Antibody Fv variants against a Leptospira DUF736 protein

The target is a DUF736 domain-containing protein from Leptospira: MSKLGYMSAEKTDKNGKRFFDLEINLPFCVKMKFFVTENGQKHSPDGKHSSPDFYVYYATNRVGAIWKKISKNSQEFLSAEIVAPSFPDGKLKFALFLNKEDQDTYNVIVSTQRERGDEVTEEVPY

The starting Fv has heavy (H:) and light (L:) chains, each numbered sequentially: VH: QVQLVQSGAEVKKPGASVKVSCKASGYTFTRYKIHWVRQAPGQGLEWVGWINPLKGSTFYAQKFRGRVTMTRDTSISTAYMELSRLRSDDTAVYYCARLLTGSGTRAFGYWGRGTLVTVSS VL: QAVLTQPPSVSGAPGQRVTISCTGSSSNILYKKNVHWYQQLPGTAPKLLIYGNKLRPSGVPDRFSGSKSGTSASLAITGLQAEDEADYYCQSTELVTLYSVFGGGTQLTVL

Computed backbone of the complex, before any changes:
Amino acid sequence: MSKLGYMSAEKTDKNGKRFFDLEINLPFCVKMKFFVTENGQKHSPDGKHSSPDFYVYYATNRVGAIWKKISKNSQEFLSAEIVAPSFPDGKLKFALFLNKEDQDTYNVIVSTQRERGDEVTEEVPY
Amino acid sequence: QVQLVQSGAEVKKPGASVKVSCKASGYTFTRYKIHWVRQAPGQGLEWVGWINPLKGSTFYAQKFRGRVTMTRDTSISTAYMELSRLRSDDTAVYYCARLLTGSGTRAFGYWGRGTLVTVSS
Amino acid sequence: QAVLTQPPSVSGAPGQRVTISCTGSSSNILYKKNVHWYQQLPGTAPKLLIYGNKLRPSGVPDRFSGSKSGTSASLAITGLQAEDEADYYCQSTELVTLYSVFGGGTQLTVL
């Protein structure tokens, strides 16, 4: 299990828009800082169930997405990916789990396998 | 075993405030949020909000923002919900609740017995 | 506001099967969300009956079962007993904010 970053609790910008800070901290790399916003269109009449629940931005550029997932054991978690050219398929894939100690932030958990975010045991790392 | 023990019934007049307590035992108080849910007589369950006991951070349902304040005292493992500017339609049983242990399913596994707050002129 | 809709009442004779539905106000409200069920006997606090759509806590008889199909959830009670006469609520919790919403409740009458 590799905790390589965190996502903040929900914040509000000056215009009332909700967002999250996301920090990814890979070994031997500078800290990568992003922000995350909810996909307000997912639940509109034209929204699709497969669309992301959140988008990841670097400055004004959308660089990734986050999906809500439910495991076979009914565990709810977040599965995420961002553009990362040096990684397999050009993507860094990770999961977000609530930090058990502060209960407001999320741990970024990076796996070497695609299916980490697709299946979660009843006991989660948060 | 997890227990949530709530304060006794309260009778208040419109315009007053009420503060309900919820004393937790059987687990590490700071590791789980305390949620508050109310139920008016003959009505359904209505979620009020939660407090994170570790940091004191809160999240309130929009209906209650500006009138509800949730606090806690970690030295006695007790959470509080204060509702101000009471109206007659705030008459309800107020429950504290906690999520089920070790579960990402996010169900309320543990409930206090409730505190009846009656608002009458 | 998000709404979970339940029938206001259901009834059944002892030994029969009843079901209680729970649907969101739009087709996406329960999509990829767990639904939980609570039993409330008169004068008591709610008790967790089913969580994670289908899981039973220790001590809940297997004649209580839950299911979820897309955006609709259902609680089934088989072998209906007089003691099952109670109010039943569905509920869901938003994963990130932990905002919770309850259904309006269903009064079960055992005839």

All structures are predictions, and effects on binding are computed from their interfaces rather than measured.

The first design combines L:G52Q and L:L95K. In the starting Fv, the backbone of L:G52 hydrogen-bonds to target S74, and L:L95 lies against target E76, F77 and L78. Predicted binding is greatly reduced, and no reliable complex emerges. Burying a lysine against a largely hydrophobic strand may be costly, as may crowding the glycine site, but the two effects cannot be separated.

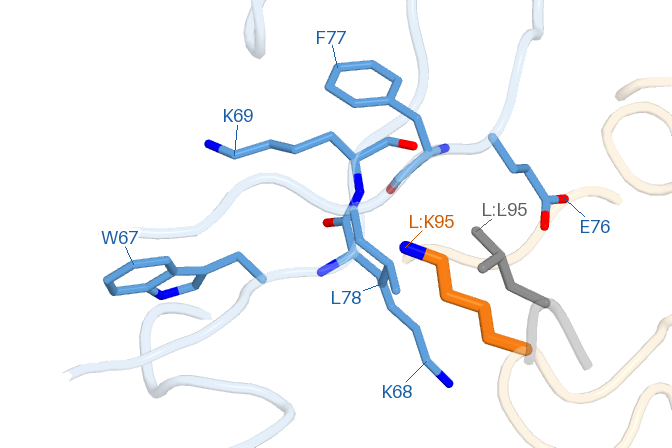
L:L95K is laid onto the earlier pose beside target E76, F77 and L78, with the old side chain gray, the new one orange and target residues blue. These views use one predicted model apiece and draw its polar contacts as dashes; a bond that most other predictions lack is treated as absent in the text.

The second design, also made from the start, carries H:G109D and L:Y31D. The glycine has no persistent target contact, while the tyrosine rests on target H49. Predicted binding is improved, making this the current lead. L:D31 still meets H49, and elsewhere H:T101 gains a hydrogen bond to target Q103 and H:R106 a salt bridge to target E76, although two backbone hydrogen bonds are lost. An aspartate may suit the surroundings of target K42, but either edit could be responsible.

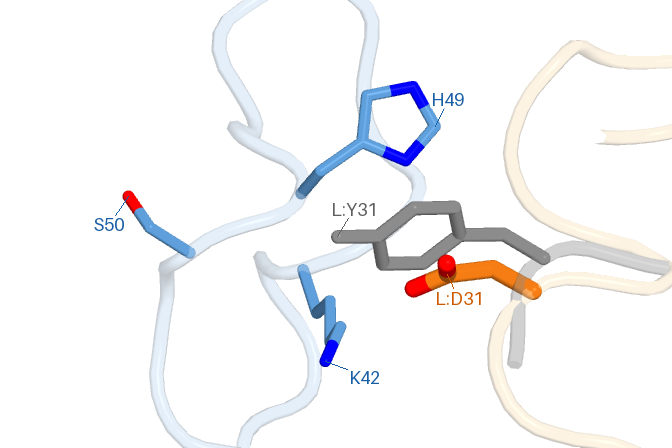
L:Y31D is shown with target K42, H49 and S50.

Next come H:R31S, H:R106L and L:N34L. The backbone of H:R31 bonds to target Q103, H:R106 pairs with target E76, and L:N34 hydrogen-bonds to both E76 and the backbone of target S74. The edits leave predicted binding essentially unchanged and are not kept. H:S31 and H:L106 only graze their partners. L:L34 keeps its backbone bond to E76 and fits against target I70, S74 and E76, so packing may partly offset the lost polar bonds.

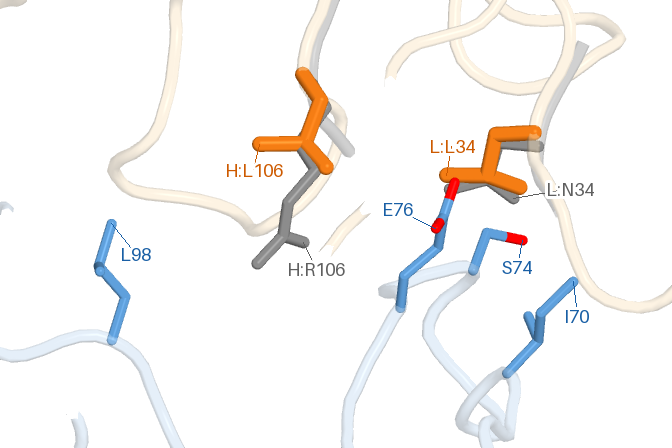
L:N34L and H:R106L are shown with target I70, S74, E76 and L98.

The fourth design makes a single edit, H:G102Q, at a CDR-H3 glycine with no regular target contact. Predicted binding is improved, and the edit is carried forward. The glutamine reaches target K100, and H:R106 adds a hydrogen bond to the backbone of target E76. The gain belongs to this edit, probably because a long polar side chain extends the interface to an exposed target loop.

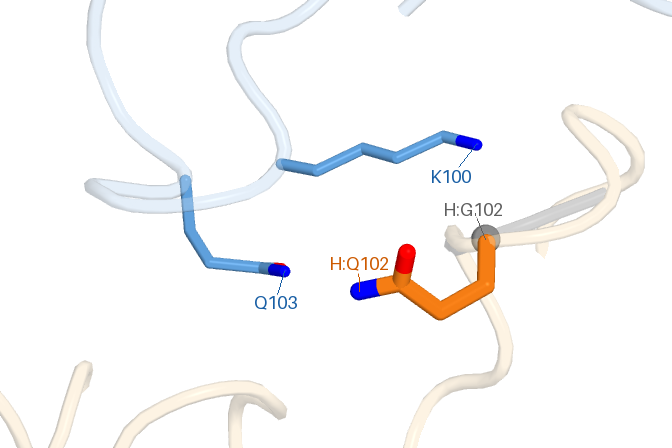
H:G102Q is shown with target K100 and Q103.

The fifth design pairs L:N34E with L:G52L. Both original residues hydrogen-bond to target S74, and the asparagine also bonds to target E76. Here predicted binding is sharply reduced, and the Fv cannot be placed with confidence. A glutamate would plausibly repel E76, and a leucine may not fit where glycine sat. The current lead stands.

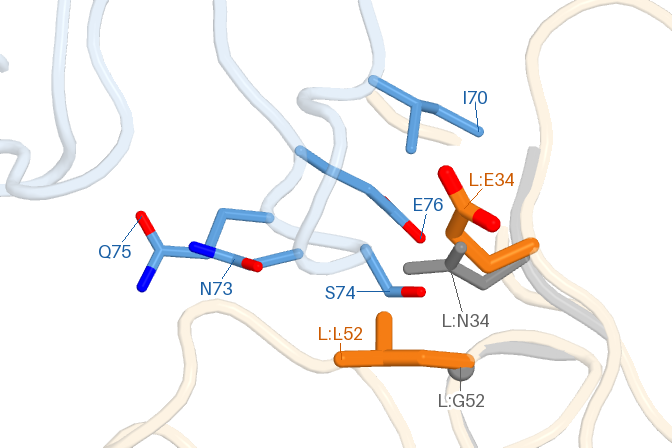
L:N34E and L:G52L are laid onto the earlier pose near target I70, S74 and E76.

In the sixth design H:R106L returns, now with L:Y99A. The arginine holds target E76 through a salt bridge and a bond to its backbone, whereas the tyrosine has no consistent target partner. With these edits predicted binding is improved, and both enter the current lead. H:L106 lies against E76, H:Q102 gains hydrogen bonds with target K100, and the backbone of L:L95 bonds to target Y106. The salt bridge thus appears dispensable. L:A99 remains out of steady contact but may let neighbouring loops settle; neither edit can be credited alone.

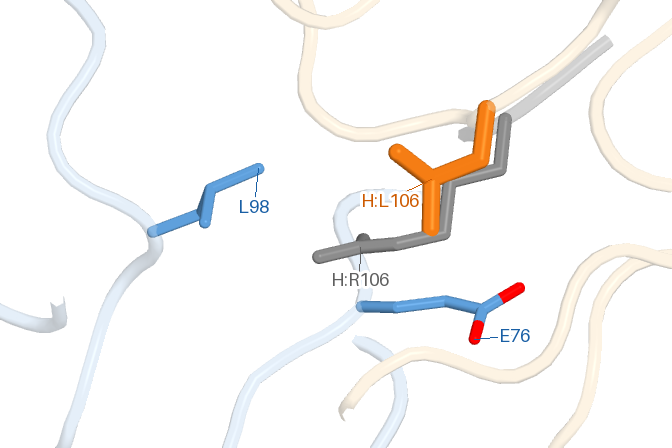
H:R106L is shown with target E76 and L98.

H:S57R and H:S103Y then replace two serines, the first hydrogen-bonded to target D104 and the second just brushing target Q75. Predicted binding is about unchanged, so the serines stay. The arginine forms a salt bridge with D104 and the tyrosine leans on Q75, but H:Q102 loses its bonds to target K100 and H:T105 leaves target S74. The gains and losses may cancel.

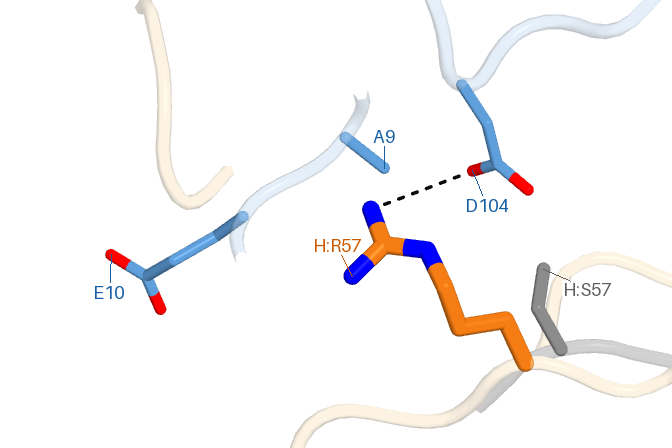
H:S57R is shown with target A9, E10 and D104.

The eighth design introduces H:T101I and L:D31P. The threonine touches target L98 and hydrogen-bonds to target Q103, while the aspartate now only skims target H49. Again predicted binding is effectively unchanged, and neither edit is retained. The isoleucine contacts target L98, K100 and Q103, perhaps making up for the missing hydrogen bond with extra packing. The proline lightly touches target I70, and L:K32 gains a salt bridge to target D53.

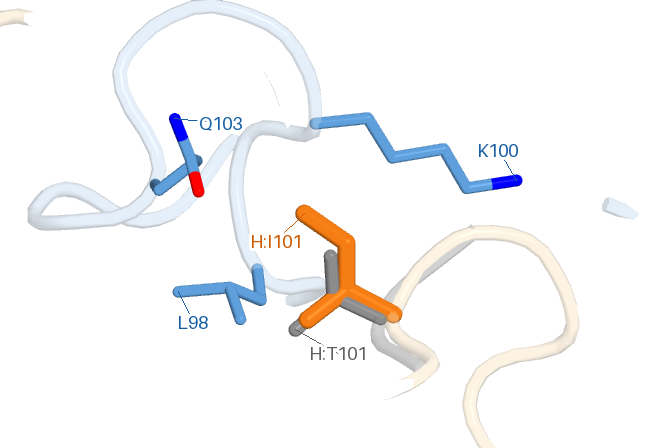
H:T101I is shown with target L98, K100 and Q103.

The ninth design carries H:K33Y and L:N34Q. H:K33 bonds to the backbone of target Q103 and forms a salt bridge with target D104, while L:N34 bridges target S74 and E76. Predicted binding is greatly reduced, leaving the current lead in place. No trustworthy pose is available to explain this, though tyrosine cannot supply the charge and glutamine may be too long to reproduce the asparagine's bonds.

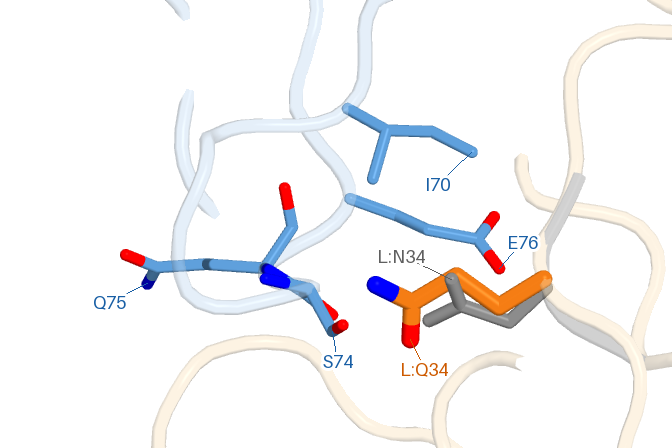
L:N34Q is laid onto the earlier pose beside target I70, S74, Q75 and E76.

The same two residues change in the tenth design, through H:K33H and L:N34Y, along with L:L95I at the leucine covering target E76, F77 and L78. Once more predicted binding is strongly reduced, and the edits are dropped. The isoleucine preserves the leucine's contacts, but the histidine loses the salt bridge to target D104. The tyrosine spreads over target I70 and S74 to E76, while the backbone bond between H:G104 and E76 disappears. The lost charge and the bulky ring are the likeliest causes.

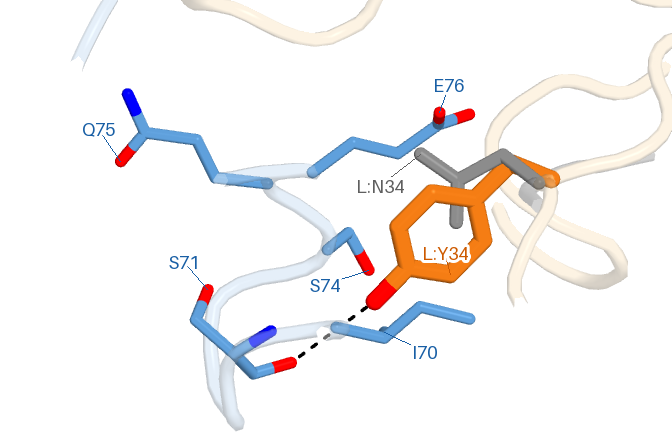
L:N34Y is shown with target I70, S71, S74, Q75 and E76.

The eleventh design combines H:K33R, H:Q102N and L:N34L, replacing partners of target D104, K100 and E76, respectively. Predicted binding is reduced, and the current lead is kept. The arginine maintains the lysine's interactions, but the shorter H:N102 loses hold of K100, and L:L34 gives up the side-chain hydrogen bonds. Since L:N34L was tolerated in the third design, losing K100 is a plausible cause, although the accompanying edits differ.

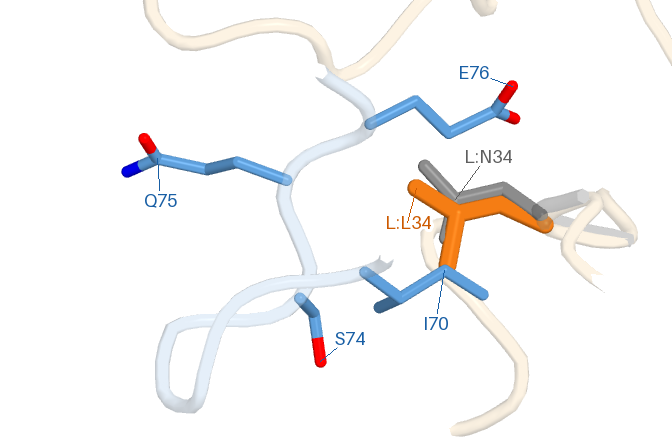
L:N34L is shown with target I70, S74, Q75 and E76.

H:F59R, H:L100D and L:N53L next alter three residues that lack stable target contacts. Predicted binding is improved, and all three join the current lead. Only H:R59 engages the target, forming a salt bridge with E10. Elsewhere L:L95 gains packing against target Y106, while L:G52 loses its bond to target S74. The new charge pair is the simplest explanation, but indirect effects of the other edits cannot be excluded.

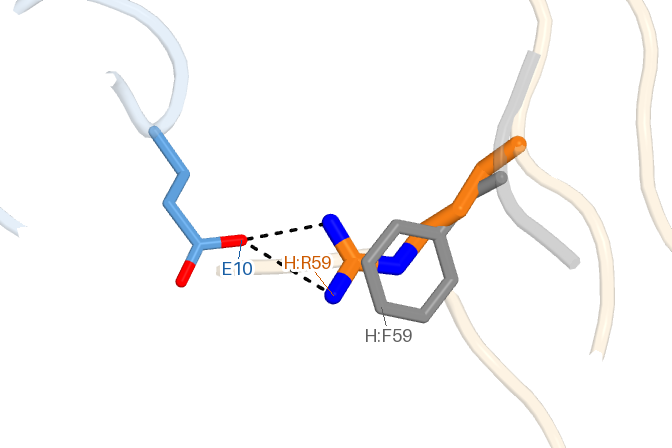
H:F59R is shown with target E10.

The thirteenth design edits CDR-H3 with H:T101Y, H:G104Y and H:L106K. The threonine hydrogen-bonds to target Q103, the glycine pairs backbone to backbone with target E76, and the leucine rests against E76. For this combination predicted binding is reduced, and it is set aside. H:Y101 loses the Q103 bond, although H:Y104 adds contacts with target Q75, F97, L98 and K100, and H:K106 forms a salt bridge with E76. L:L95 also loses its bond to target Y106. Two large rings may disturb the fit more than their contacts repay.

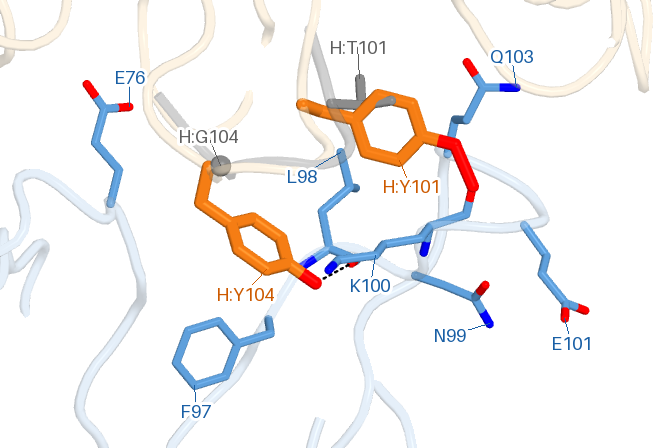
H:G104Y and H:T101Y are shown with target E76, F97, L98, K100 and Q103.

The fourteenth design brings together H:Y32H, H:G104L and L:N34Y. The backbone of H:Y32 bonds to target Q103 and those of the other two to target E76, with L:N34 also bonding to target S74. Predicted binding is reduced by a wide margin. These bonds all survive and both enlarged side chains add packing, so the contacts do not readily explain the result. Both designs containing L:N34Y fare very poorly, which suggests, without proving, that a ring is unsuitable there.

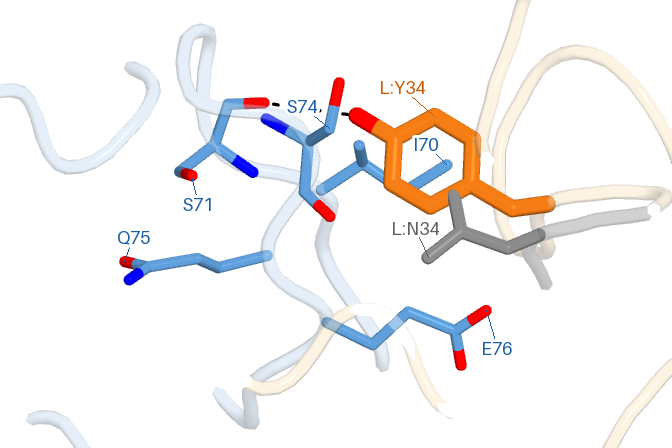
L:N34Y is shown among target I70, S71, S74, Q75 and E76.

The twelfth design is the best overall, with predicted binding greatly improved over the start. It carries H:F59R, H:L100D, H:G102Q, H:R106L, H:G109D, L:Y31D, L:N53L and L:Y99A.

Its sequence is: VH: QVQLVQSGAEVKKPGASVKVSCKASGYTFTRYKIHWVRQAPGQGLEWVGWINPLKGSTRYAQKFRGRVTMTRDTSISTAYMELSRLRSDDTAVYYCARLDTQSGTLAFDYWGRGTLVTVSS VL: QAVLTQPPSVSGAPGQRVTISCTGSSSNILDKKNVHWYQQLPGTAPKLLIYGLKLRPSGVPDRFSGSKSGTSASLAITGLQAEDEADYYCQSTELVTLASVFGGGTQLTVL

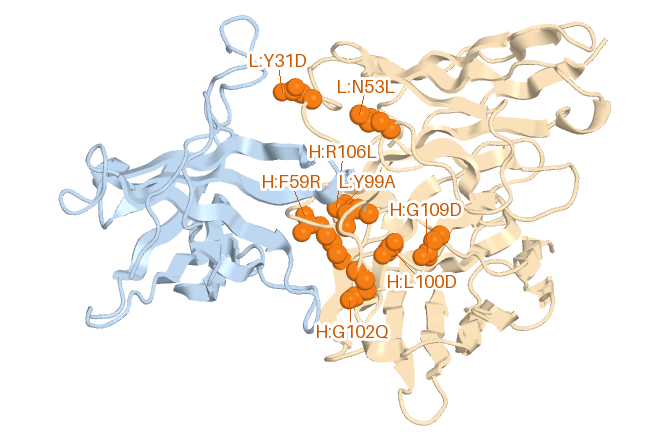
The final complex is shown with the target pale blue, the binder pale orange and side chains that differ from the start as orange spheres.

The predictions favor a binder that meets the target's K100 to D104 loop with polar groups: a positive charge at H:K33, hydrogen-bonding side chains at H:N52 and H:S57, and the reach of glutamine at H:Q102, the only edit tested alone. Arginine at H:R59 appears to add a useful pairing with target E10. Along the target strand from S74 to L78, they favor glycine at H:G104, a compact amide at L:N34 and aliphatic side chains at L:L95 and H:L106, with acidic L:E94 facing target K68 nearby.

The changes to avoid, all inferred from combined edits, are an aromatic, acidic or longer amide residue in place of L:N34, added bulk at L:G52 or H:G104, a charge at L:L95, and loss of the charge at H:K33. Added salt bridges or packing do not reliably improve predicted binding, particularly when existing hydrogen bonds are lost in exchange.